Reshaping a minibinder for a bacterial GatB/YqeY domain

The surface this binder covers is made of helices, with patches of alanine, leucine and tyrosine set among charged side chains. It belongs to a bacterial GatB/YqeY domain protein. Every structure here is modelled, and every effect on binding comes from a calculation rather than an experiment.

The target: MSLKLQITEDMKTAMRAKDSARLGAIRLLQAAIKQREVDERIELSDADVITAIEKMLKQRRDSIAAYESANRTDLADVEKYEVSVLQEYLPQQLTEAEILSILDQVVSDTGAAGVKDMGKVMAAIKPLVAGKADMGKISGLIKTRLA

The starting minibinder, 85 residues long: SKDAEEVRVLTARAMIKLLRGEGASKEIFELRDKFSKISGPPALDLNRLLREAQIIEVDESLSDKEKEEKVMPLLLEAAEIYASR

This is the structural model for those sequences.
Amino acid sequence: MSLKLQITEDMKTAMRAKDSARLGAIRLLQAAIKQREVDERIELSDADVITAIEKMLKQRRDSIAAYESANRTDLADVEKYEVSVLQEYLPQQLTEAEILSILDQVVSDTGAAGVKDMGKVMAAIKPLVAGKADMGKISGLIKTRLA
Amino acid sequence: SKDAEEVRVLTARAMIKLLRGEGASKEIFELRDKFSKISGPPALDLNRLLREAQIIEVDESLSDKEKEEKVMPLLLEAAEIYASR
């Protein structure tokens, strides 16, 4: 079942359950998908939906950081809830142990020896972890591994 | 500035669409995106107001009139905050 169909089915489930907070979050996701489909005159694939979700997540994480730095945890919590709903549609996230295992393989395959090789390692690991890990976290793990 | 002009155009277009009973979701979505990139205390209120507006606009249980009544004050407050920053 495609992500768009799953999202539609989840919207119907939230509506039947009268779960207004969850329904609102799912409707925001549906609106973002529809808007891109109209603007680009395409139908989004699952990969496109994941890309749209990742953009929405970045925006919300930026807002969360701003709200928390201003001690507005009430507003941050609203954004965090939306993050939790959106994350349900992403591929299962890799654990740090899984990332480090992939990183060990990439370092071996590229012959990376130090921080000067960070770009080479990043280019090689990105397709293996895309959509399954925070790339800022990946960058930090690479720096630590090659130090 | 170009960003300030774009915000004024998007806000005006959203208000006109709401008064006509049309959907303003596109304009509100674009405003939320622009406001998420602003720093400082005014941005907190701008982000909150646009999030609330966006949730109302995507709510299929509300009539066009109910959406206008709920969203218009949010857009007016956001416009005032943006203009005074």
């Amino acid at each position: 079942m495609s992500l768009k169909l799953q999202i539609t089915e989840d919207m119907k489930t939230a509506m039947r359950a009268k779960d207004s907070a969850r329904l609102g979050a799912i409707r925001l996701l549906q609106a973002a998908i529809k808007q891109r489909e109209v603007d680009e005159r395409i139908e989004l694939s699952d990969a496109d939906v994941i890309t749209a979700i990742e953009k929405m997540l970045k925006q919300r994480r930026d807002s969360i950081a701003a709200y928390e730095s201003a001690n507005r945890t009430d507003l941050a919590d609203v954004e965090k809830y939306e993050v939790s709903v959106l994350q349900e549609y992403l591929p299962q996230q890799l654990t740090e142990a899984e990332i480090l295992s992939i990183l060990d393989q990439v370092v071996s395959d590229t012959g990376a020896a130090g921080v000067k090789d960070m770009g080479k390692v990043m280019a090689a690991i990105k397709p293996l972890v895309a959509g399954k890990a925070d790339m800022g976290k990946i960058s930090g793990l690479i720096k630590t591994r090659l130090a | 500035s170009k960003d300030a002009e774009e915000v004024r155009v998007l806000t005006a277009r959203a208000m006109i669409k709401l008064l006509r009973g049309e959907g303003a979701s596109k304009e509100i979505f674009e405003l939320r995106d622009k406001f998420s990139k602003i720093s400082g205390p005014p941005a907190l209120d701008l982000n909150r107001l646009l999030r609330e507006a966006q949730i109302i606009e995507v709510d299929e249980s509300l009539s066009d009139k109910e959406k206008e009544e709920k969203v218009m004050p949010l857009l007016l407050e956001a416009a005032e905050i943006y203009a005074s920053r």

From the binder's second helix, Lys26 pairs with target Asp39, Phe29 covers target Ala31 and Ala32, and Arg32 reaches target Glu79 and Glu82. On its third helix, Leu44 and Arg48 meet target Tyr67, Arg51 pairs with target Glu82, and Gln54, Ile55 and Val58 gather around target Leu28. Each step modifies the working design, the best one so far.

If we introduce D33Q and R48F, does predicted binding go down? Yes, it drops sharply. Binder Asp33 only grazes the target, but Arg48 makes a backbone hydrogen bond with target Tyr67 and rests against target Leu75. The variant cannot be placed reliably. Losing the arginine is the likelier cause, though the changes are not tested separately.

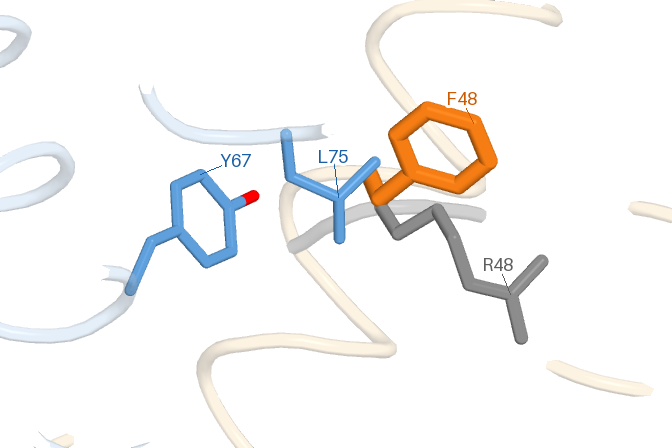
R48F beside target Tyr67 and Leu75, with the old side chain gray, the new one orange and target residues blue. Only one of the repeated predictions is pictured each time, with dashes for its possible hydrogen bonds; the discussion ignores those that don't recur across predictions.

Would K26R with E60D give us a better binder? Yes, a better one, by prediction. Binder Arg26 keeps the lysine's contact with target Gln35 and its salt bridge to Asp39. In a binder loop, Glu60 hardly reaches target Arg27, whereas the shorter Asp60 settles against it and forms a salt bridge. That pairing may explain the gain, although Arg26 could contribute. Both changes enter the working design.

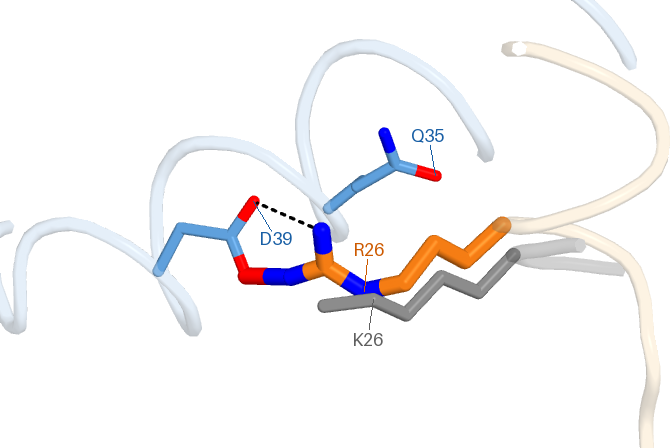
K26R beside target Gln35 and Asp39.

Would the design bind better or worse after R20N, S36V and L44F? Far worse, the calculation says. Binder Arg20 has no stable contact, Ser36 touches target Gln59, and Leu44 lies against target Ala66 and Tyr67. Both contacting side chains grow, which might crowd the interface, but no trustworthy complex emerges to confirm it.

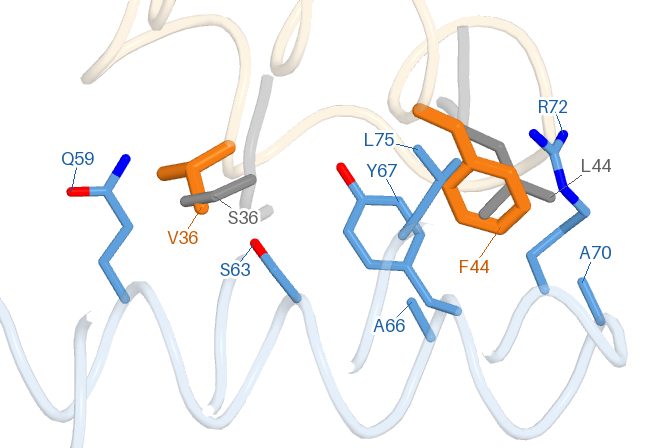
L44F and S36V, with target residues including Gln59, Ala66 and Tyr67.

Is there any binding benefit from L44F with P73A? None; the pair is a large predicted liability. Binder position 73 makes no lasting contact either way. Phe44 keeps leucine's partners and adds target Ala70, Arg72 and Leu75. However, binder Arg48 loses its hold on target Tyr67 and Leu75, and binder Arg32 loses its salt bridge to target Glu82. The ring seems to gain its contacts at other residues' expense.

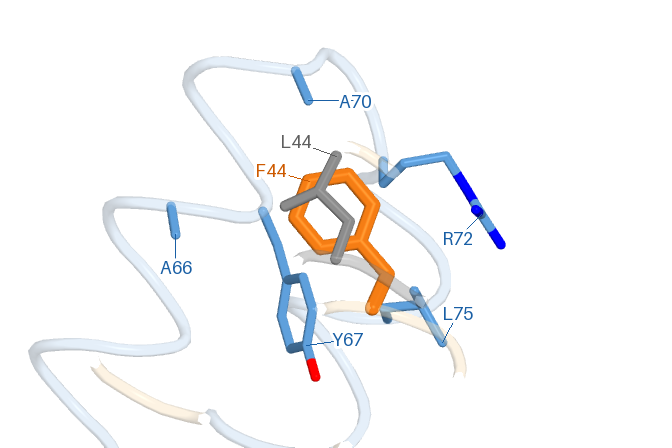
L44F among target Ala66, Tyr67, Ala70, Arg72 and Leu75.

Do R26V, V58Y and D60W tend to improve or spoil binding? They are predicted to spoil it badly. Valine and tryptophan cannot replace the salt bridges from binder Arg26 and Asp60 to target Asp39 and Arg27, and tyrosine adds bulk where binder Val58 meets target Arg27 and Leu28. With no dependable placement, the blame cannot be divided.

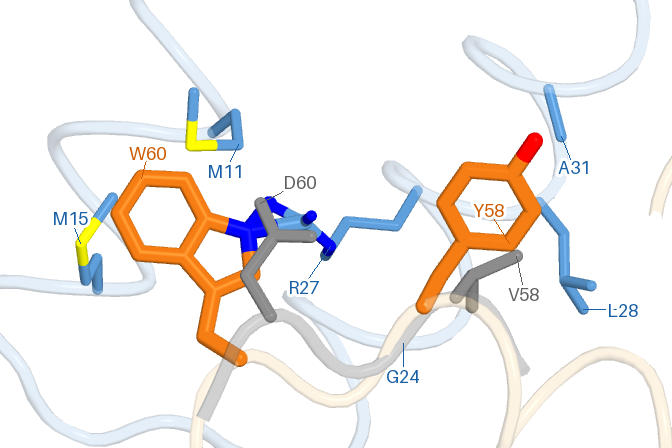
V58Y and D60W, with target residues including Arg27 and Leu28.

Is the combination of S36D, L44W and D60W neutral for binding? No, it is computed to be very detrimental. The original binder residues touch target Gln59, Tyr67 and Arg27, respectively. The variant sits differently on the target, and none of the replacements holds a stable contact. A large hydrophobic ring is no guarantee of packing.

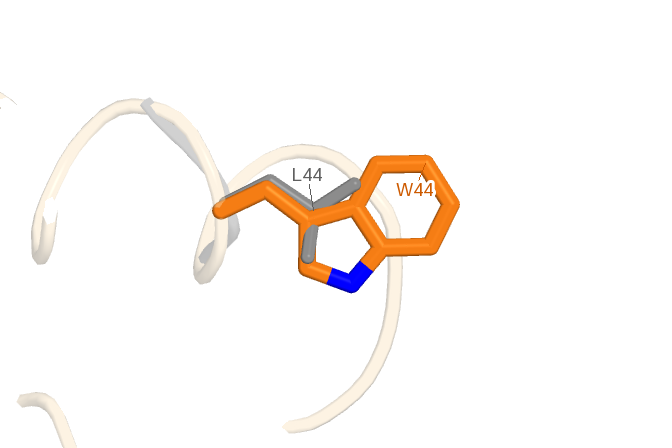
L44W, with the old binder laid onto the new pose and no target residue near enough to draw.

If we introduce R32E and L44M, does predicted binding go down? Yes, it drops. Binder Arg32 bridges to target Glu79 and Glu82 despite the nearby positive charge of target Arg60. Glutamate loses those bridges and is probably repelled by the acids. Binder Met44 trades target Ala66 for Leu75, while binder Arg48 loses its contacts, so either change could be costly.

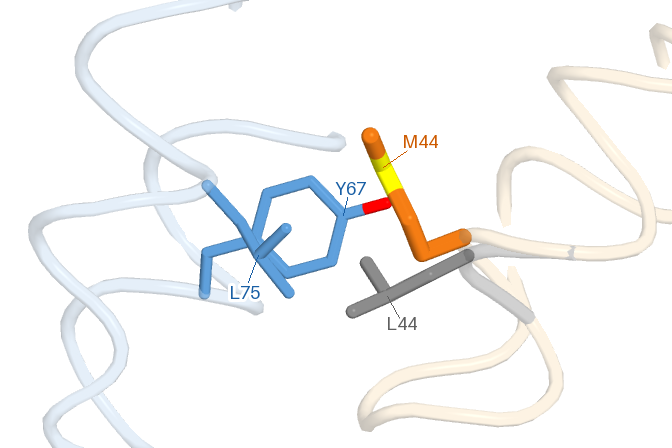
L44M beside target Tyr67 and Leu75, with the old binder laid onto the new pose.

Would G23D with L44F give us a better binder? No, it is expected to be much worse. Gly23 lies in a binder loop with no regular target partner, and the variant finds no convincing position. Replacing a flexible glycine could strain the loop, or binder Phe44 could disturb the fit around target Tyr67.

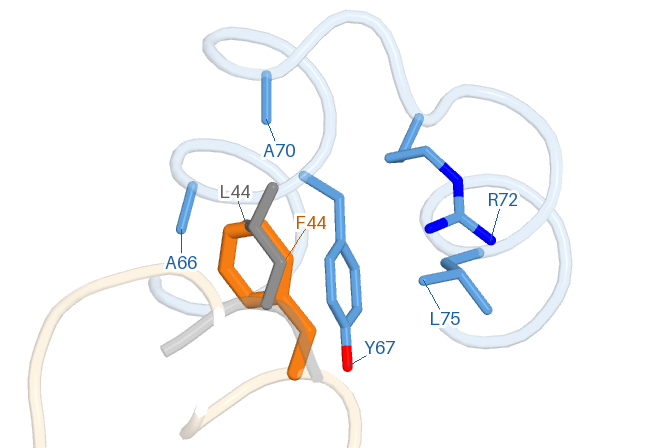
L44F, with target residues including Ala66, Tyr67 and Leu75.

Would binding be better or worse after N47V, R48S and D59Q? Much worse, according to the prediction. Binder Asn47 only brushes target Ser63 and Tyr67, and Asp59 does the same at target Arg27. The variant's placement is uncertain, but binder Ser48 is a natural suspect, since it is probably too short to reach target Leu75 as arginine does.

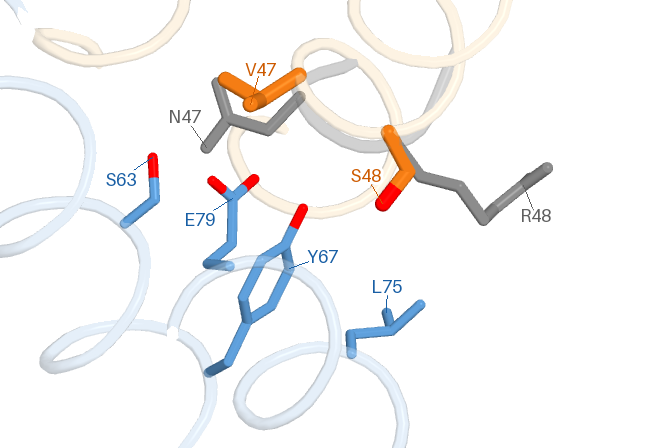
R48S and N47V near target Ser63, Tyr67 and Leu75, with the variant laid onto the earlier pose.

Any binding benefit from L44F with N47S? None; the calculation makes this a liability. Binder position 47 stays at the fringe of target Tyr67. Binder Phe44 adds contact with target Ala70, but the hydrogen bond between binder Arg48 and target Tyr67 disappears again, and binder Asp60 no longer packs against target Arg27.

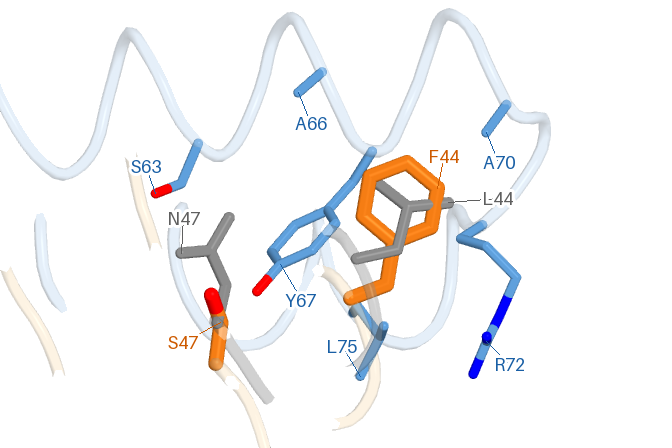
L44F and N47S, with target residues including Ser63, Tyr67 and Ala70.

Do R32N and V58W improve or spoil binding? They spoil it severely in the model. Neutral asparagine cannot reproduce binder Arg32's salt bridges, and tryptophan may be too large for binder Val58's place against target Arg27 and Leu28. Both are inferences, since the variant yields no reliable complex.

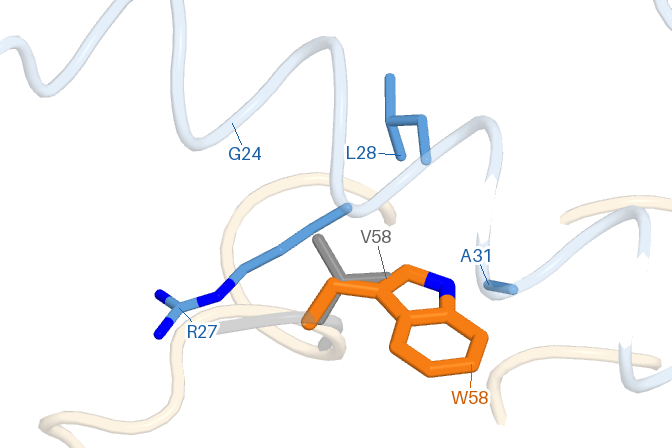
V58W near target Gly24, Arg27, Leu28 and Ala31, with the variant laid onto the earlier pose.

Is P42A with L44F neutral as far as binding goes? No, the predicted harm is large. Binder Pro42 has no persistent target contact, though it may help shape the start of the third helix, which brings Leu44 to target Ala66 and Tyr67. No credible bound arrangement emerges, so the cause stays open.

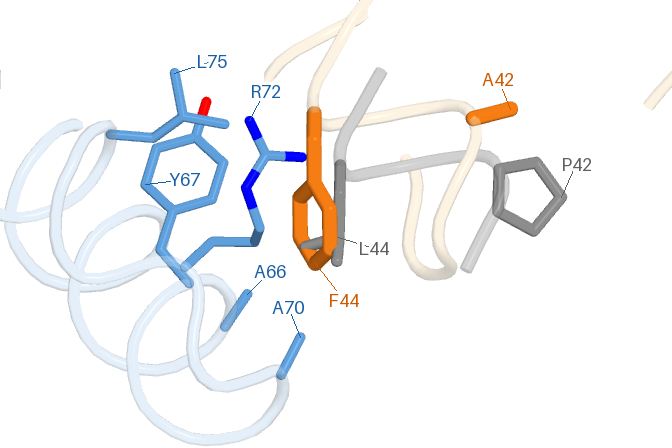
L44F and P42A, with target residues including Ala66 and Tyr67.

If we introduce R32H, D33R and I55L, does predicted binding fall? Yes, steeply. Binder Leu55 keeps isoleucine's contacts with target Gly24 and Leu28, and binder position 33 still only skims target Gln59. Binder His32, shorter than arginine and mostly uncharged, loses the salt bridges. Binder Arg51 picks up target Glu79 but leaves Val78, and binder Gln54 leaves target Leu28. Moving the positive charge one position along apparently cannot replace Arg32.

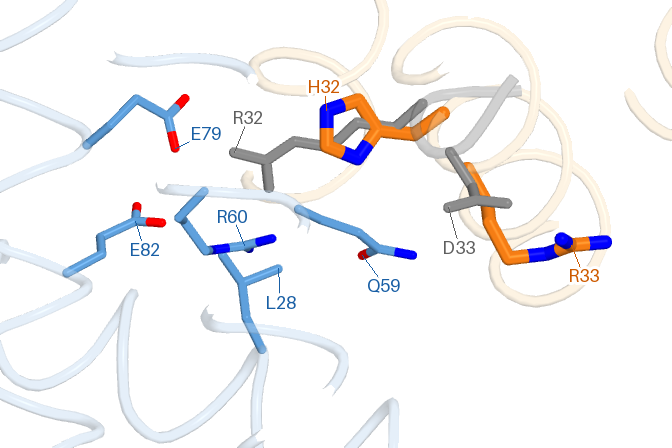
R32H and D33R, with target residues including Gln59, Glu79 and Glu82.

Would L44F with Q54L give us a better binder? No, a worse one is predicted. Binder Leu54 touches target Leu28 as glutamine does, while binder Phe44 spreads onto target Ala70, Arg72 and Leu75. Some packing is gained elsewhere, but it seems not to repay the lost links from binder Arg48 to target Tyr67 and binder Arg32 to target Glu82.

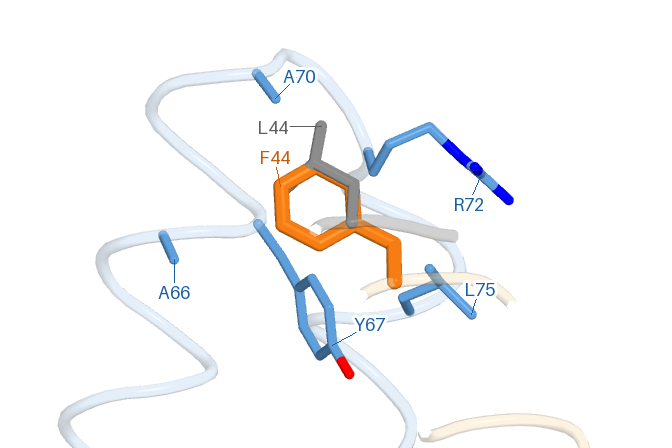
L44F beside target Ala66, Tyr67, Ala70, Arg72 and Leu75.

Would the design bind better or worse after N47S, L50M and S61T? Better, by the calculation. Binder Ser47, like asparagine, only brushes target Ser63 and Tyr67. Binder positions 50, in the third helix, and 61, in the following loop, have no stable contact before or after. Binder Arg51 now packs against its salt bridge partner, target Glu82, but the contacts do little else to explain the gain. All three changes join the working design.

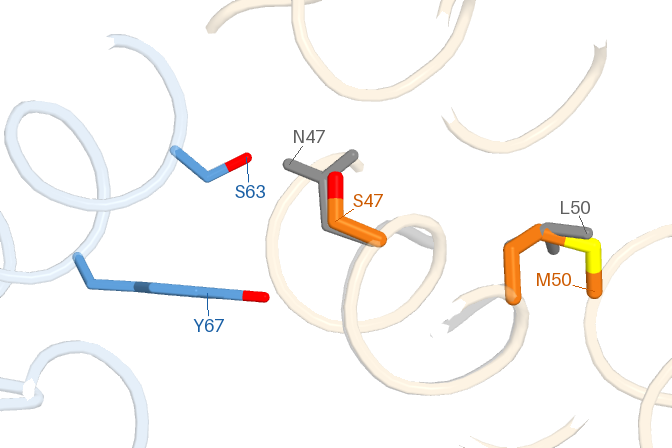
N47S and L50M, with target Ser63 and Tyr67.

Any binding benefit from L44F with L46A? None; it is a serious predicted liability. Binder position 46 has no steady target partner, though trimming it might loosen the fold. Phe44 adds target Ala70 and Leu75, and new polar links include a salt bridge from binder Asp45 to target Arg72. Yet binder Phe29 leaves target Ala32, and binder Arg48 again loses its hydrogen bond.

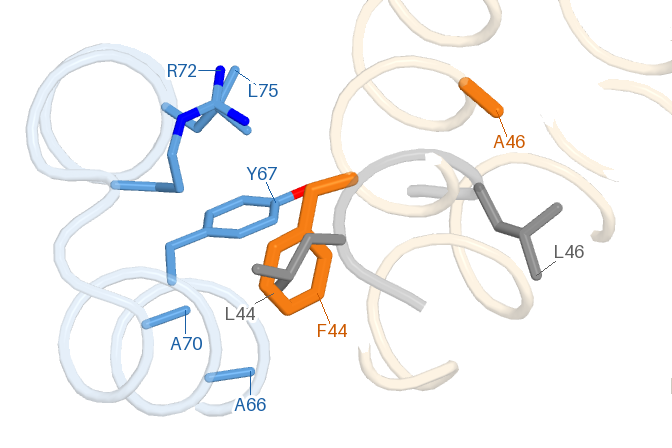
L44F and L46A, with target residues including Tyr67, Ala70 and Arg72.

The best design carries K26R, N47S, L50M, E60D and S61T. Its interface is modelled with confidence, and it is predicted to bind far better than the start.

Its sequence: SKDAEEVRVLTARAMIKLLRGEGASREIFELRDKFSKISGPPALDLSRLMREAQIIEVDDTLSDKEKEEKVMPLLLEAAEIYASR

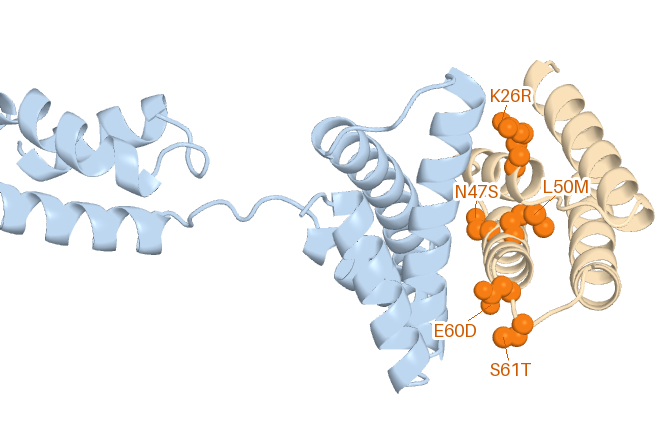
The final complex, with the target pale blue, the binder pale orange and the changed side chains as orange spheres.

The predictions favor a binder that matches this target's charges: Arg26 facing target Asp39, Arg32 and Arg51 at the acidic patch of target Glu79 and Glu82, and Asp60 beside target Arg27. They also favor keeping the packing between those sites, with binder Phe29 over target Ala32, and binder Gln54 and the compact, hydrophobic Ile55 and Val58 around target Leu28. Binder Ser47, Met50 and Thr61 are favored as a group, for unclear reasons.

At target Tyr67, the preferred binder pair is Leu44 and Arg48. Leu44 is never changed alone, but every variant replacing it fares worse, and those that stay in place all lose Arg48's backbone hydrogen bond. On this evidence, the predictions argue against aromatic rings at binder positions 44, 58 and 60, against giving up Arg32 or Arg48, and against extra packing that costs an existing polar contact.